User: The target is a flavin reductase like domain-containing protein from bacteria, and the binder is an 80-residue minibinder.
Target sequence: MESLLAQALATLTTGIYVLTAGTGRHQHSMSSSWATQVSGEPVLVMAAVDQQHVTHNLVLESRAFALNIVGHHSKVLEDYFYSSRAKRPDNLSPFALETGLTGTPLLQAALASLDCKLVSSHIAGDHTLFVGNVIDVRVRDTDRPLTSHDLPYIYLGGKVLFDATLRRPIGPSHE
Starting binder sequence: GPLTDAEFKVAAAEIIALYKAAGKLGFSWRDLDNTEGKSPEAIAKFRKIKKRIDELQPLIDEYLEARRKANGDTDRDRHR
Nobody has measured binding here; the structures and the effects of every mutation come from a structure prediction model. First, A12S/D75A, with A12 in helix 1 and D75 in the C-terminal loop. How is predicted binding affected?

Advisor: Negatively, in the model. The design ranks below the start, which remains the reference. A12 rests on the target's V76, while S12 only grazes V76 and F95. At the other site, D75's backbone hydrogen bond to the target's Y82 disappears, and A75 has only a faint brush with L161. A polar serine is probably a poorer partner for V76 than alanine, but the two mutations came together, so their shares can't be separated.

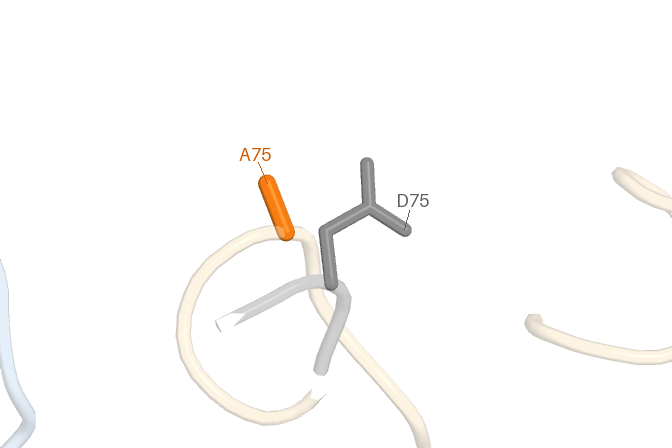
Close-up of D75A, with the old side chain in gray and the new one in orange; no target residue (blue) is close enough to be drawn. The close-ups each come from a single predicted structure, whose polar contacts are dashed; a bond that most other predictions lack is treated as absent in the text.

User: Say we engineered R68L, in helix 2, into the starting design. Gain, loss, or no real change in predicted binding?

Advisor: No real change is predicted, so the start stays the best design so far. R68 lies against the target's S83, and L68 does the same. Since R68 makes no salt bridge in the starting model, losing its charge probably costs little. Elsewhere, H79 picks up a hydrogen bond to the backbone of the target's G158, without a visible benefit in the ranking.

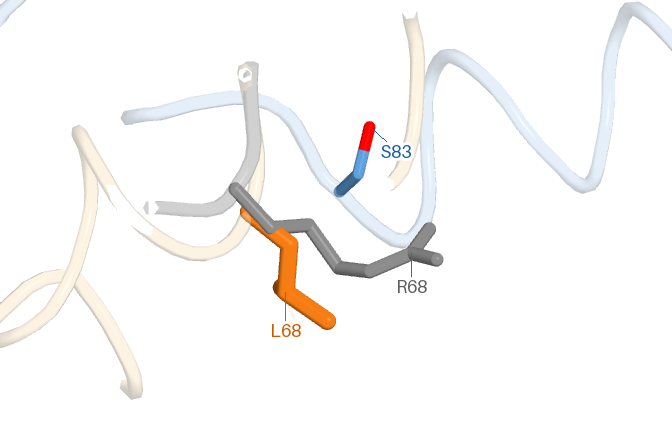
Close-up of R68L beside the target's S83.

User: With H79R, in the C-terminal loop, is binding to the target predicted to be tightened or loosened?

Advisor: Tightened, by the look of the model. This design becomes the best so far, and R79 is carried forward. H79 hydrogen-bonds to the target's D50 and touches H53. R79 forms a salt bridge with D50 and also reaches Q52, G158 and K159. Pairing a full positive charge with D50 likely outweighs having K159, another positive charge, nearby. It isn't all gain: R30 loses its salt bridge with the target's D150.

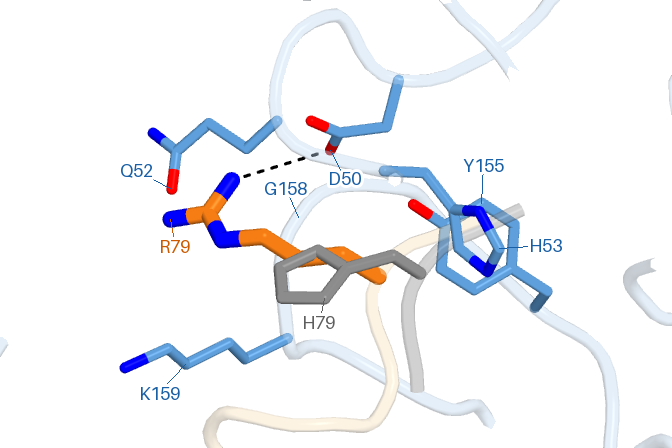
Close-up of H79R among the target's D50, Q52, H53, Y155, G158 and K159.

User: How should the K9Q/I16Y/D73E variant be ranked against the best design so far in predicted binding? K9 and I16 are in helix 1, D73 in the loop after helix 2.

Advisor: Far below it, so none of the three is kept. Beforehand, K9 sits against the target's P94 and I16 against V76, while D73 has no lasting contact. With the mutations, the model can't place the binder with confidence, so there are no new contacts to interpret. Tyrosine is bulkier than isoleucine and carries a polar hydroxyl, which may suit the V76 site badly, but this design can't pin the loss on I16Y.

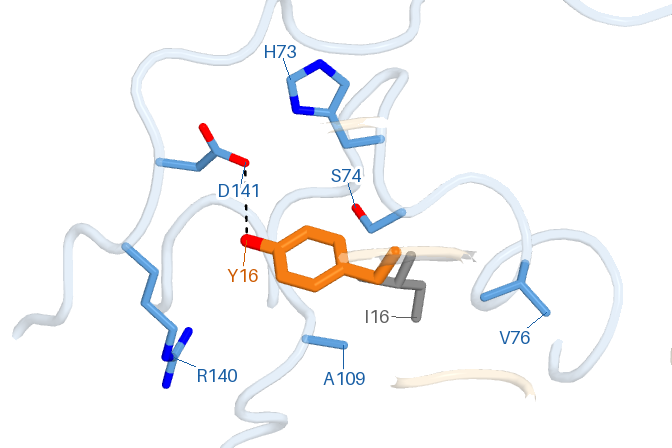
Close-up of I16Y near the target's H73, S74, V76, A109, R140 and D141.

User: Next, F8Y/N71Y/R80I, touching helix 1, helix 2 and the final residue. How is predicted binding affected?

Advisor: Very negatively. The best design so far, with R79, stays in place. It has F8 against the target's V76, Y80, P94 and F95, and N71 against R85. R80 contacts S31, Y82 and Y155, and its side chain hydrogen-bonds to the backbone of Y82. The triple mutant has no trustworthy docked model, so its contacts can't be read. Isoleucine has neither arginine's charge nor its hydrogen-bonding groups, a plausible part of the loss, though the other two mutations may matter as much.

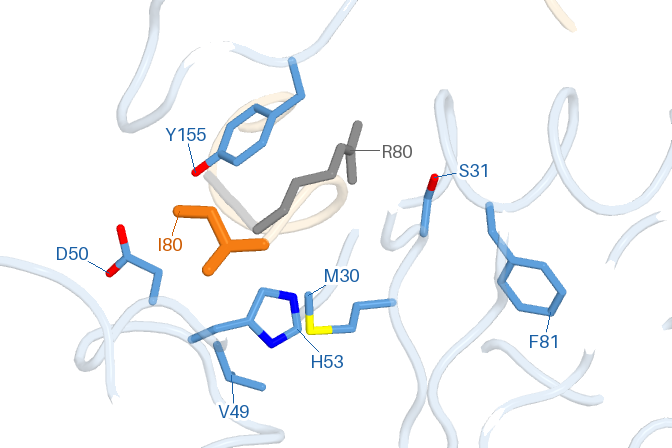
Close-up of R80I near the target's M30, S31, V49, D50, H53, F81 and Y155.

User: Say we engineered I16T, on its own, into helix 1. Gain, loss, or no real change in predicted binding?

Advisor: A large predicted loss, and the mutation is dropped. I16 rests on the target's V76; T16 makes only glancing contact with H73, S74 and V76. Threonine is smaller and more polar, so it probably covers V76 less well. R30 does regain a salt bridge with D150, but that doesn't rescue the design. As the only mutation here, I16T shows that the model is sensitive to this position.

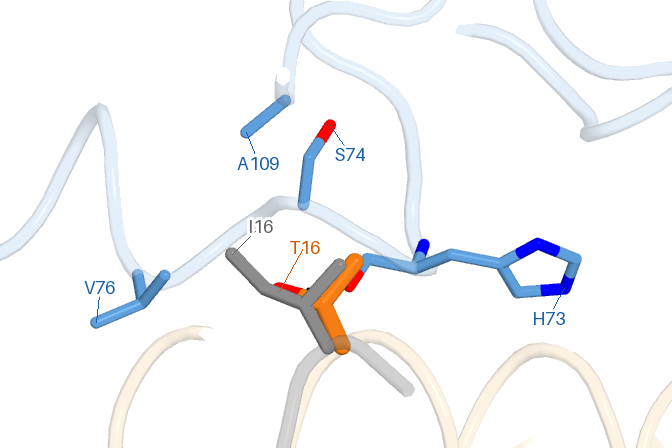
Close-up of I16T near the target's H73, S74, V76 and A109.

User: With W29S, in the loop after helix 1, is predicted binding tightened or loosened?

Advisor: Seemingly neither. The variant is predicted to be level with the best design so far, which is kept with W29. Both W29 and S29 touch the target's H72, and with serine the neighboring R30 leans on H72 too. The large aromatic ring therefore seems to add little here, perhaps because a small side chain leaves R30 room to help.

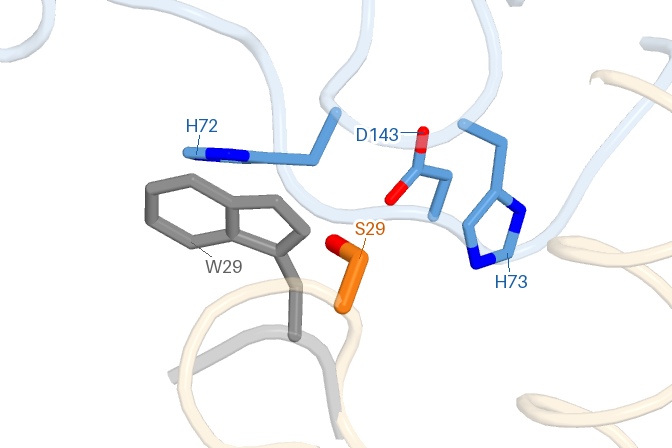
Close-up of W29S near the target's H72, H73 and D143.

User: How should I15F/D75Y/R78S be ranked against the best design so far in predicted binding? That is one mutation in helix 1 and two in the C-terminal loop.

Advisor: Far below the reference, which is unchanged. I15 sits against the target's V76, but F15 hardly meets it, and A12 loses its own V76 contact. Y75 gains L161, whereas S78 gives up the contact R78 had there. R79 also loses its packing against D50 and Q52. Phenylalanine's extra bulk may fit poorly beside V76, but with three mutations at once that remains a guess.

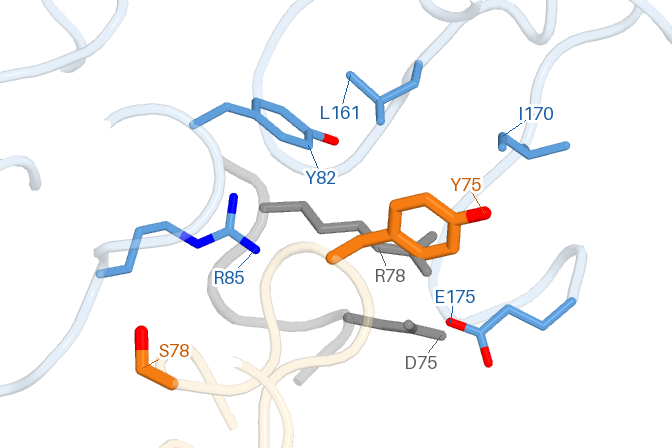
Close-up of R78S and D75Y, with the old binder laid onto the new pose, near the target's Y82, R85, L161, I170 and E175.

User: Now W29A/R67M, the first in the loop after helix 1, the second in helix 2. How is predicted binding affected?

Advisor: Positively. This becomes the best design so far, so A29 and M67 are carried forward. A29 keeps the contact with the target's H72, and R30 now touches both H72 and R144. R67 hydrogen-bonds to Y80 and sits near R88, a like charge; M67 gives up that bond but lies against Y80 and R88. Removing a positive charge from beside R88 probably helps, although the pair doesn't show which mutation matters more.

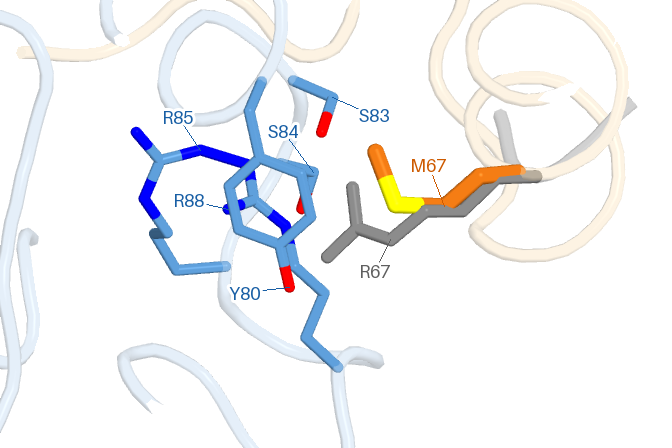
Close-up of R67M near the target's Y80, S83, S84, R85 and R88.

User: Say we engineered F46A/R47K/P58A, all in helix 2, into that design. Gain, loss, or no real change in predicted binding?

Advisor: A gain is predicted, and all three mutations are carried forward. None of these residues holds a lasting contact with the target, before or after. The binder's pose shifts, though: I60 comes to rest on V76, Y63 on R85, and R80 on S32, while M67 leaves Y80 and R30 leaves R144. Those changes accompany the gain, but the contacts don't explain how the mutations cause it.

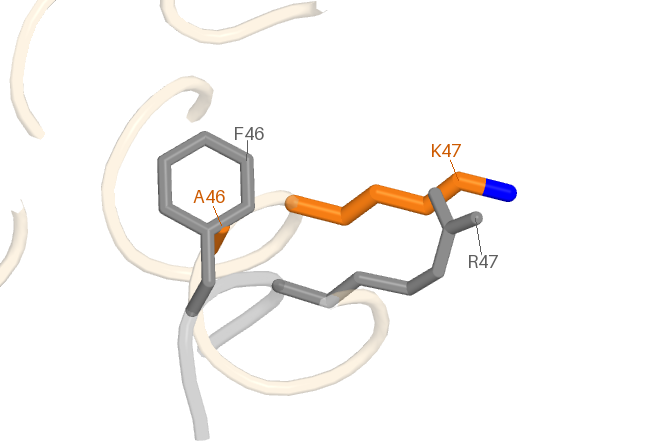
Close-up of F46A and R47K; no target residue is close enough to be drawn.

User: With D5V/A29E, one at the start of helix 1 and one in the loop after it, is predicted binding tightened or loosened?

Advisor: Loosened, and by a wide margin, so the best design so far keeps D5 and A29. D5 forms salt bridges with the target's R85 and R88, while V5 has no lasting contact. E29 still touches H72 and even adds a hydrogen bond to it. The pose shifts, and R30 loses H72 while Y63 loses R85. Removing the negative charge that faces two arginines is a likely contributor, but the effect of A29E isn't isolated.

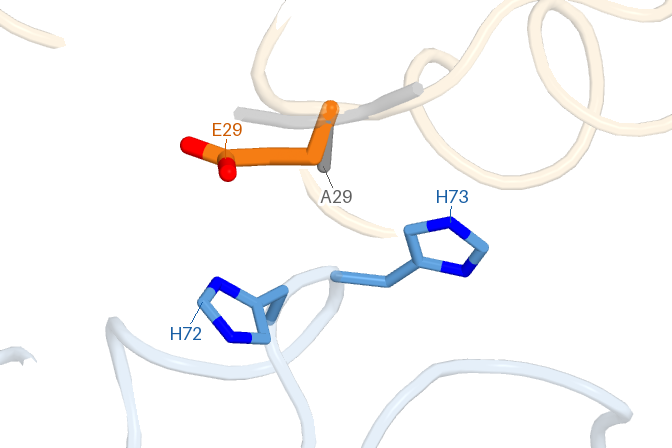
Close-up of A29E near the target's H72 and H73.

User: How should N71D/R78Y be ranked against the best design so far in predicted binding? N71 is in helix 2, R78 in the C-terminal loop.

Advisor: Above it. This is the new best design so far, carrying D71 and Y78 forward. N71 only skims the target's S84, whereas D71 hydrogen-bonds to S84 and forms a salt bridge with R85. R78 contacts Y82 and S83; Y78 keeps Y82 and adds K159, L161 and P172. Nearby, D75 gains a salt bridge with K159. A negative charge facing R85 and an aromatic ring against L161 and P172 both look favorable, though the mutations were tried only as a pair.

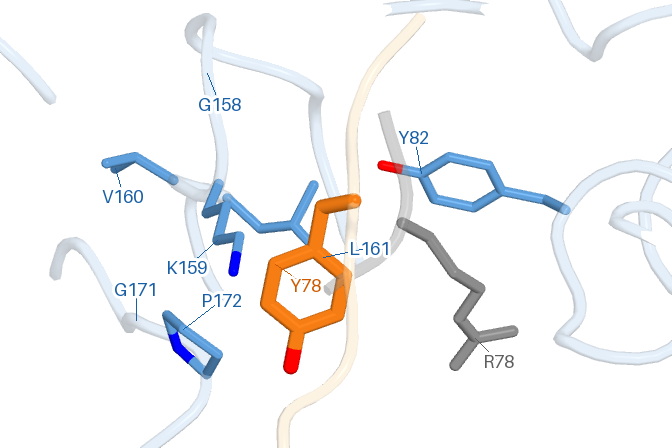
Close-up of R78Y near the target's Y82, G158, K159, V160, L161, G171 and P172.

User: Next, Y19F/I60K/R79Q, in helix 1, helix 2 and the C-terminal loop. How is predicted binding affected?

Advisor: Very negatively, and none of the three is kept. F19 holds the contact with the target's H73 that Y19 had. K60 still touches V76 and gains a salt bridge with D79. R79, however, pairs with D50 and touches Q52 and G158, while Q79 swings to S31, S32, S33 and Y155. Neutral glutamine can't replace the salt bridge with D50, which probably hurts, but the blame can't be assigned to one mutation.

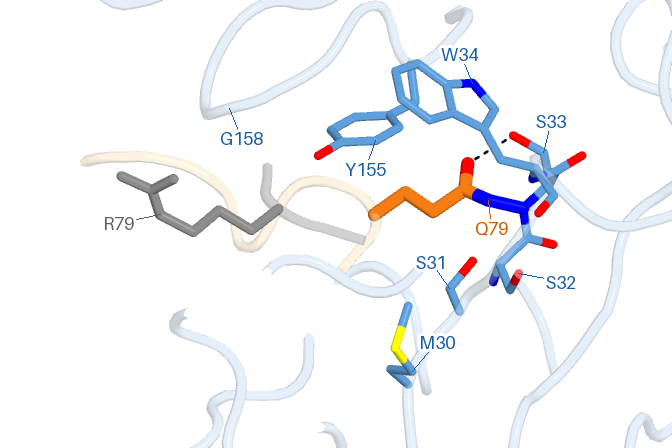
Close-up of R79Q near the target's M30, S31, S32, S33, W34, Y155 and G158.

User: Say we engineered Y19L/Y78V, in helix 1 and the C-terminal loop. Gain, loss, or no real change in predicted binding?

Advisor: A loss is predicted, a plain one rather than a collapse, and the best design so far stands. L19 still rests on the target's H73. V78 keeps K159 and L161 but loses Y82, including the backbone hydrogen bond, and P172. Valine is smaller than tyrosine and has no ring, so it probably covers this patch less fully. D5 also loses its salt bridge with R85, and Y19L may contribute.

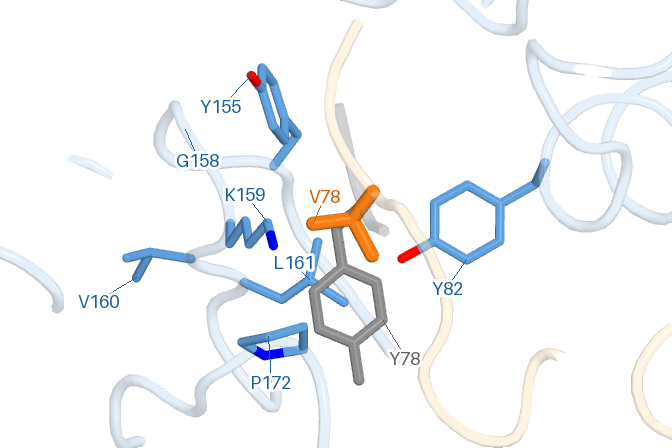
Close-up of Y78V near the target's Y82, Y155, G158, K159, V160, L161 and P172.

User: With A29W/R79F, in the loop after helix 1 and the C-terminal loop, is predicted binding tightened or loosened?

Advisor: Loosened, severely, so A29 and R79 stay. W29 keeps H72, adds a hydrogen bond to it and reaches K75, but R30 loses its contact with H72. F79 still touches the target's D50, Q52 and G158, and K159 as well, yet the salt bridge with D50 is gone. Phenylalanine carries no charge to pair with D50, a likely part of the loss, although A29W is not cleared.

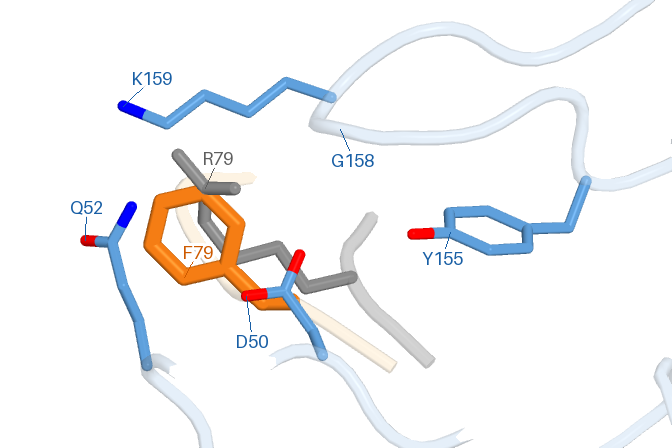
Close-up of R79F near the target's D50, Q52, Y155, G158 and K159.

User: How should I60L/M67I, both in helix 2, be ranked against the best design so far in predicted binding?

Advisor: Far below the reference, so I60 and M67 are retained. I60 rests on the target's V76, which L60 scarcely meets. I67 keeps M67's contact with R85, but D71 loses its salt bridge with that same arginine, and Q57 loses its hydrogen bond to D79. All four side chains are nonpolar, so the change in shape may matter, but the contacts only partly account for so large a drop.

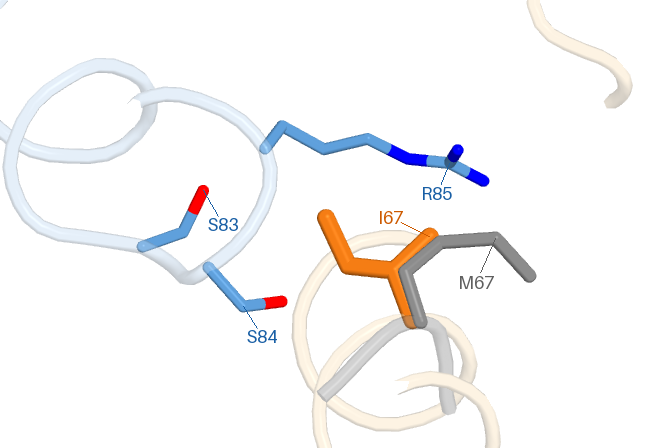
Close-up of M67I near the target's S83, S84 and R85.

User: So which design comes out on top, and what is its sequence?

Advisor: The one that gained N71D/R78Y. It also carries H79R, W29A/R67M and F46A/R47K/P58A, and it is predicted to rank far above the start.
Final binder sequence: GPLTDAEFKVAAAEIIALYKAAGKLGFSARDLDNTEGKSPEAIAKAKKIKKRIDELQALIDEYLEAMRKADGDTDRDYRR

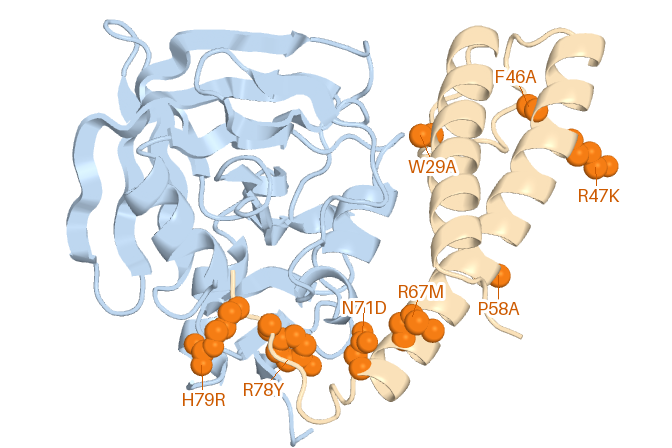
The whole final complex, with the target in pale blue, the binder in pale orange, and the side chains that differ from the start as orange spheres.

User: What does this target want from a binder, then?

Advisor: The predictions favor four things.

First, a snug nonpolar face against the target's V76. A12, I15, I16 and I60 all rest there, and F8 extends the patch to Y80, P94 and F95. I16 is the best supported, since I16T alone costs a lot. Every design that changed one of the others also lost ground, but always alongside other mutations. Avoid polar replacements here, and don't assume that another nonpolar side chain will fit.

Second, positive charge at the end of the C-terminal loop. H79R alone helps, with R79 pairing with D50, and the designs with glutamine or phenylalanine there fare far worse. R80 pairs with E78 and also reaches S31, S33 and Y155; its replacement by isoleucine was tried only in a failed triple.

Third, negative charge facing the target's basic residues: D5 toward R85 and R88, D71 toward R85, D73 toward K87, and D75 toward K159. The evidence is suggestive, because each was only changed in company.

Fourth, a broad aromatic side chain at position 78, where Y78 covers Y82, L161 and P172. Serine and valine there both appear in losing designs.

Position 29, beside H72, seems content with a small, uncharged residue: serine matches tryptophan, and alanine is part of a gain. The designs that put glutamate or tryptophan in alanine's place do far worse, though each carries a second mutation. Methionine at 67 belongs to a winning pair, and its swap to isoleucine to a losing one. R68 tolerates leucine. Lastly, residues that never touch the target can still matter, as F46A/R47K/P58A suggests, for reasons the contacts don't reveal.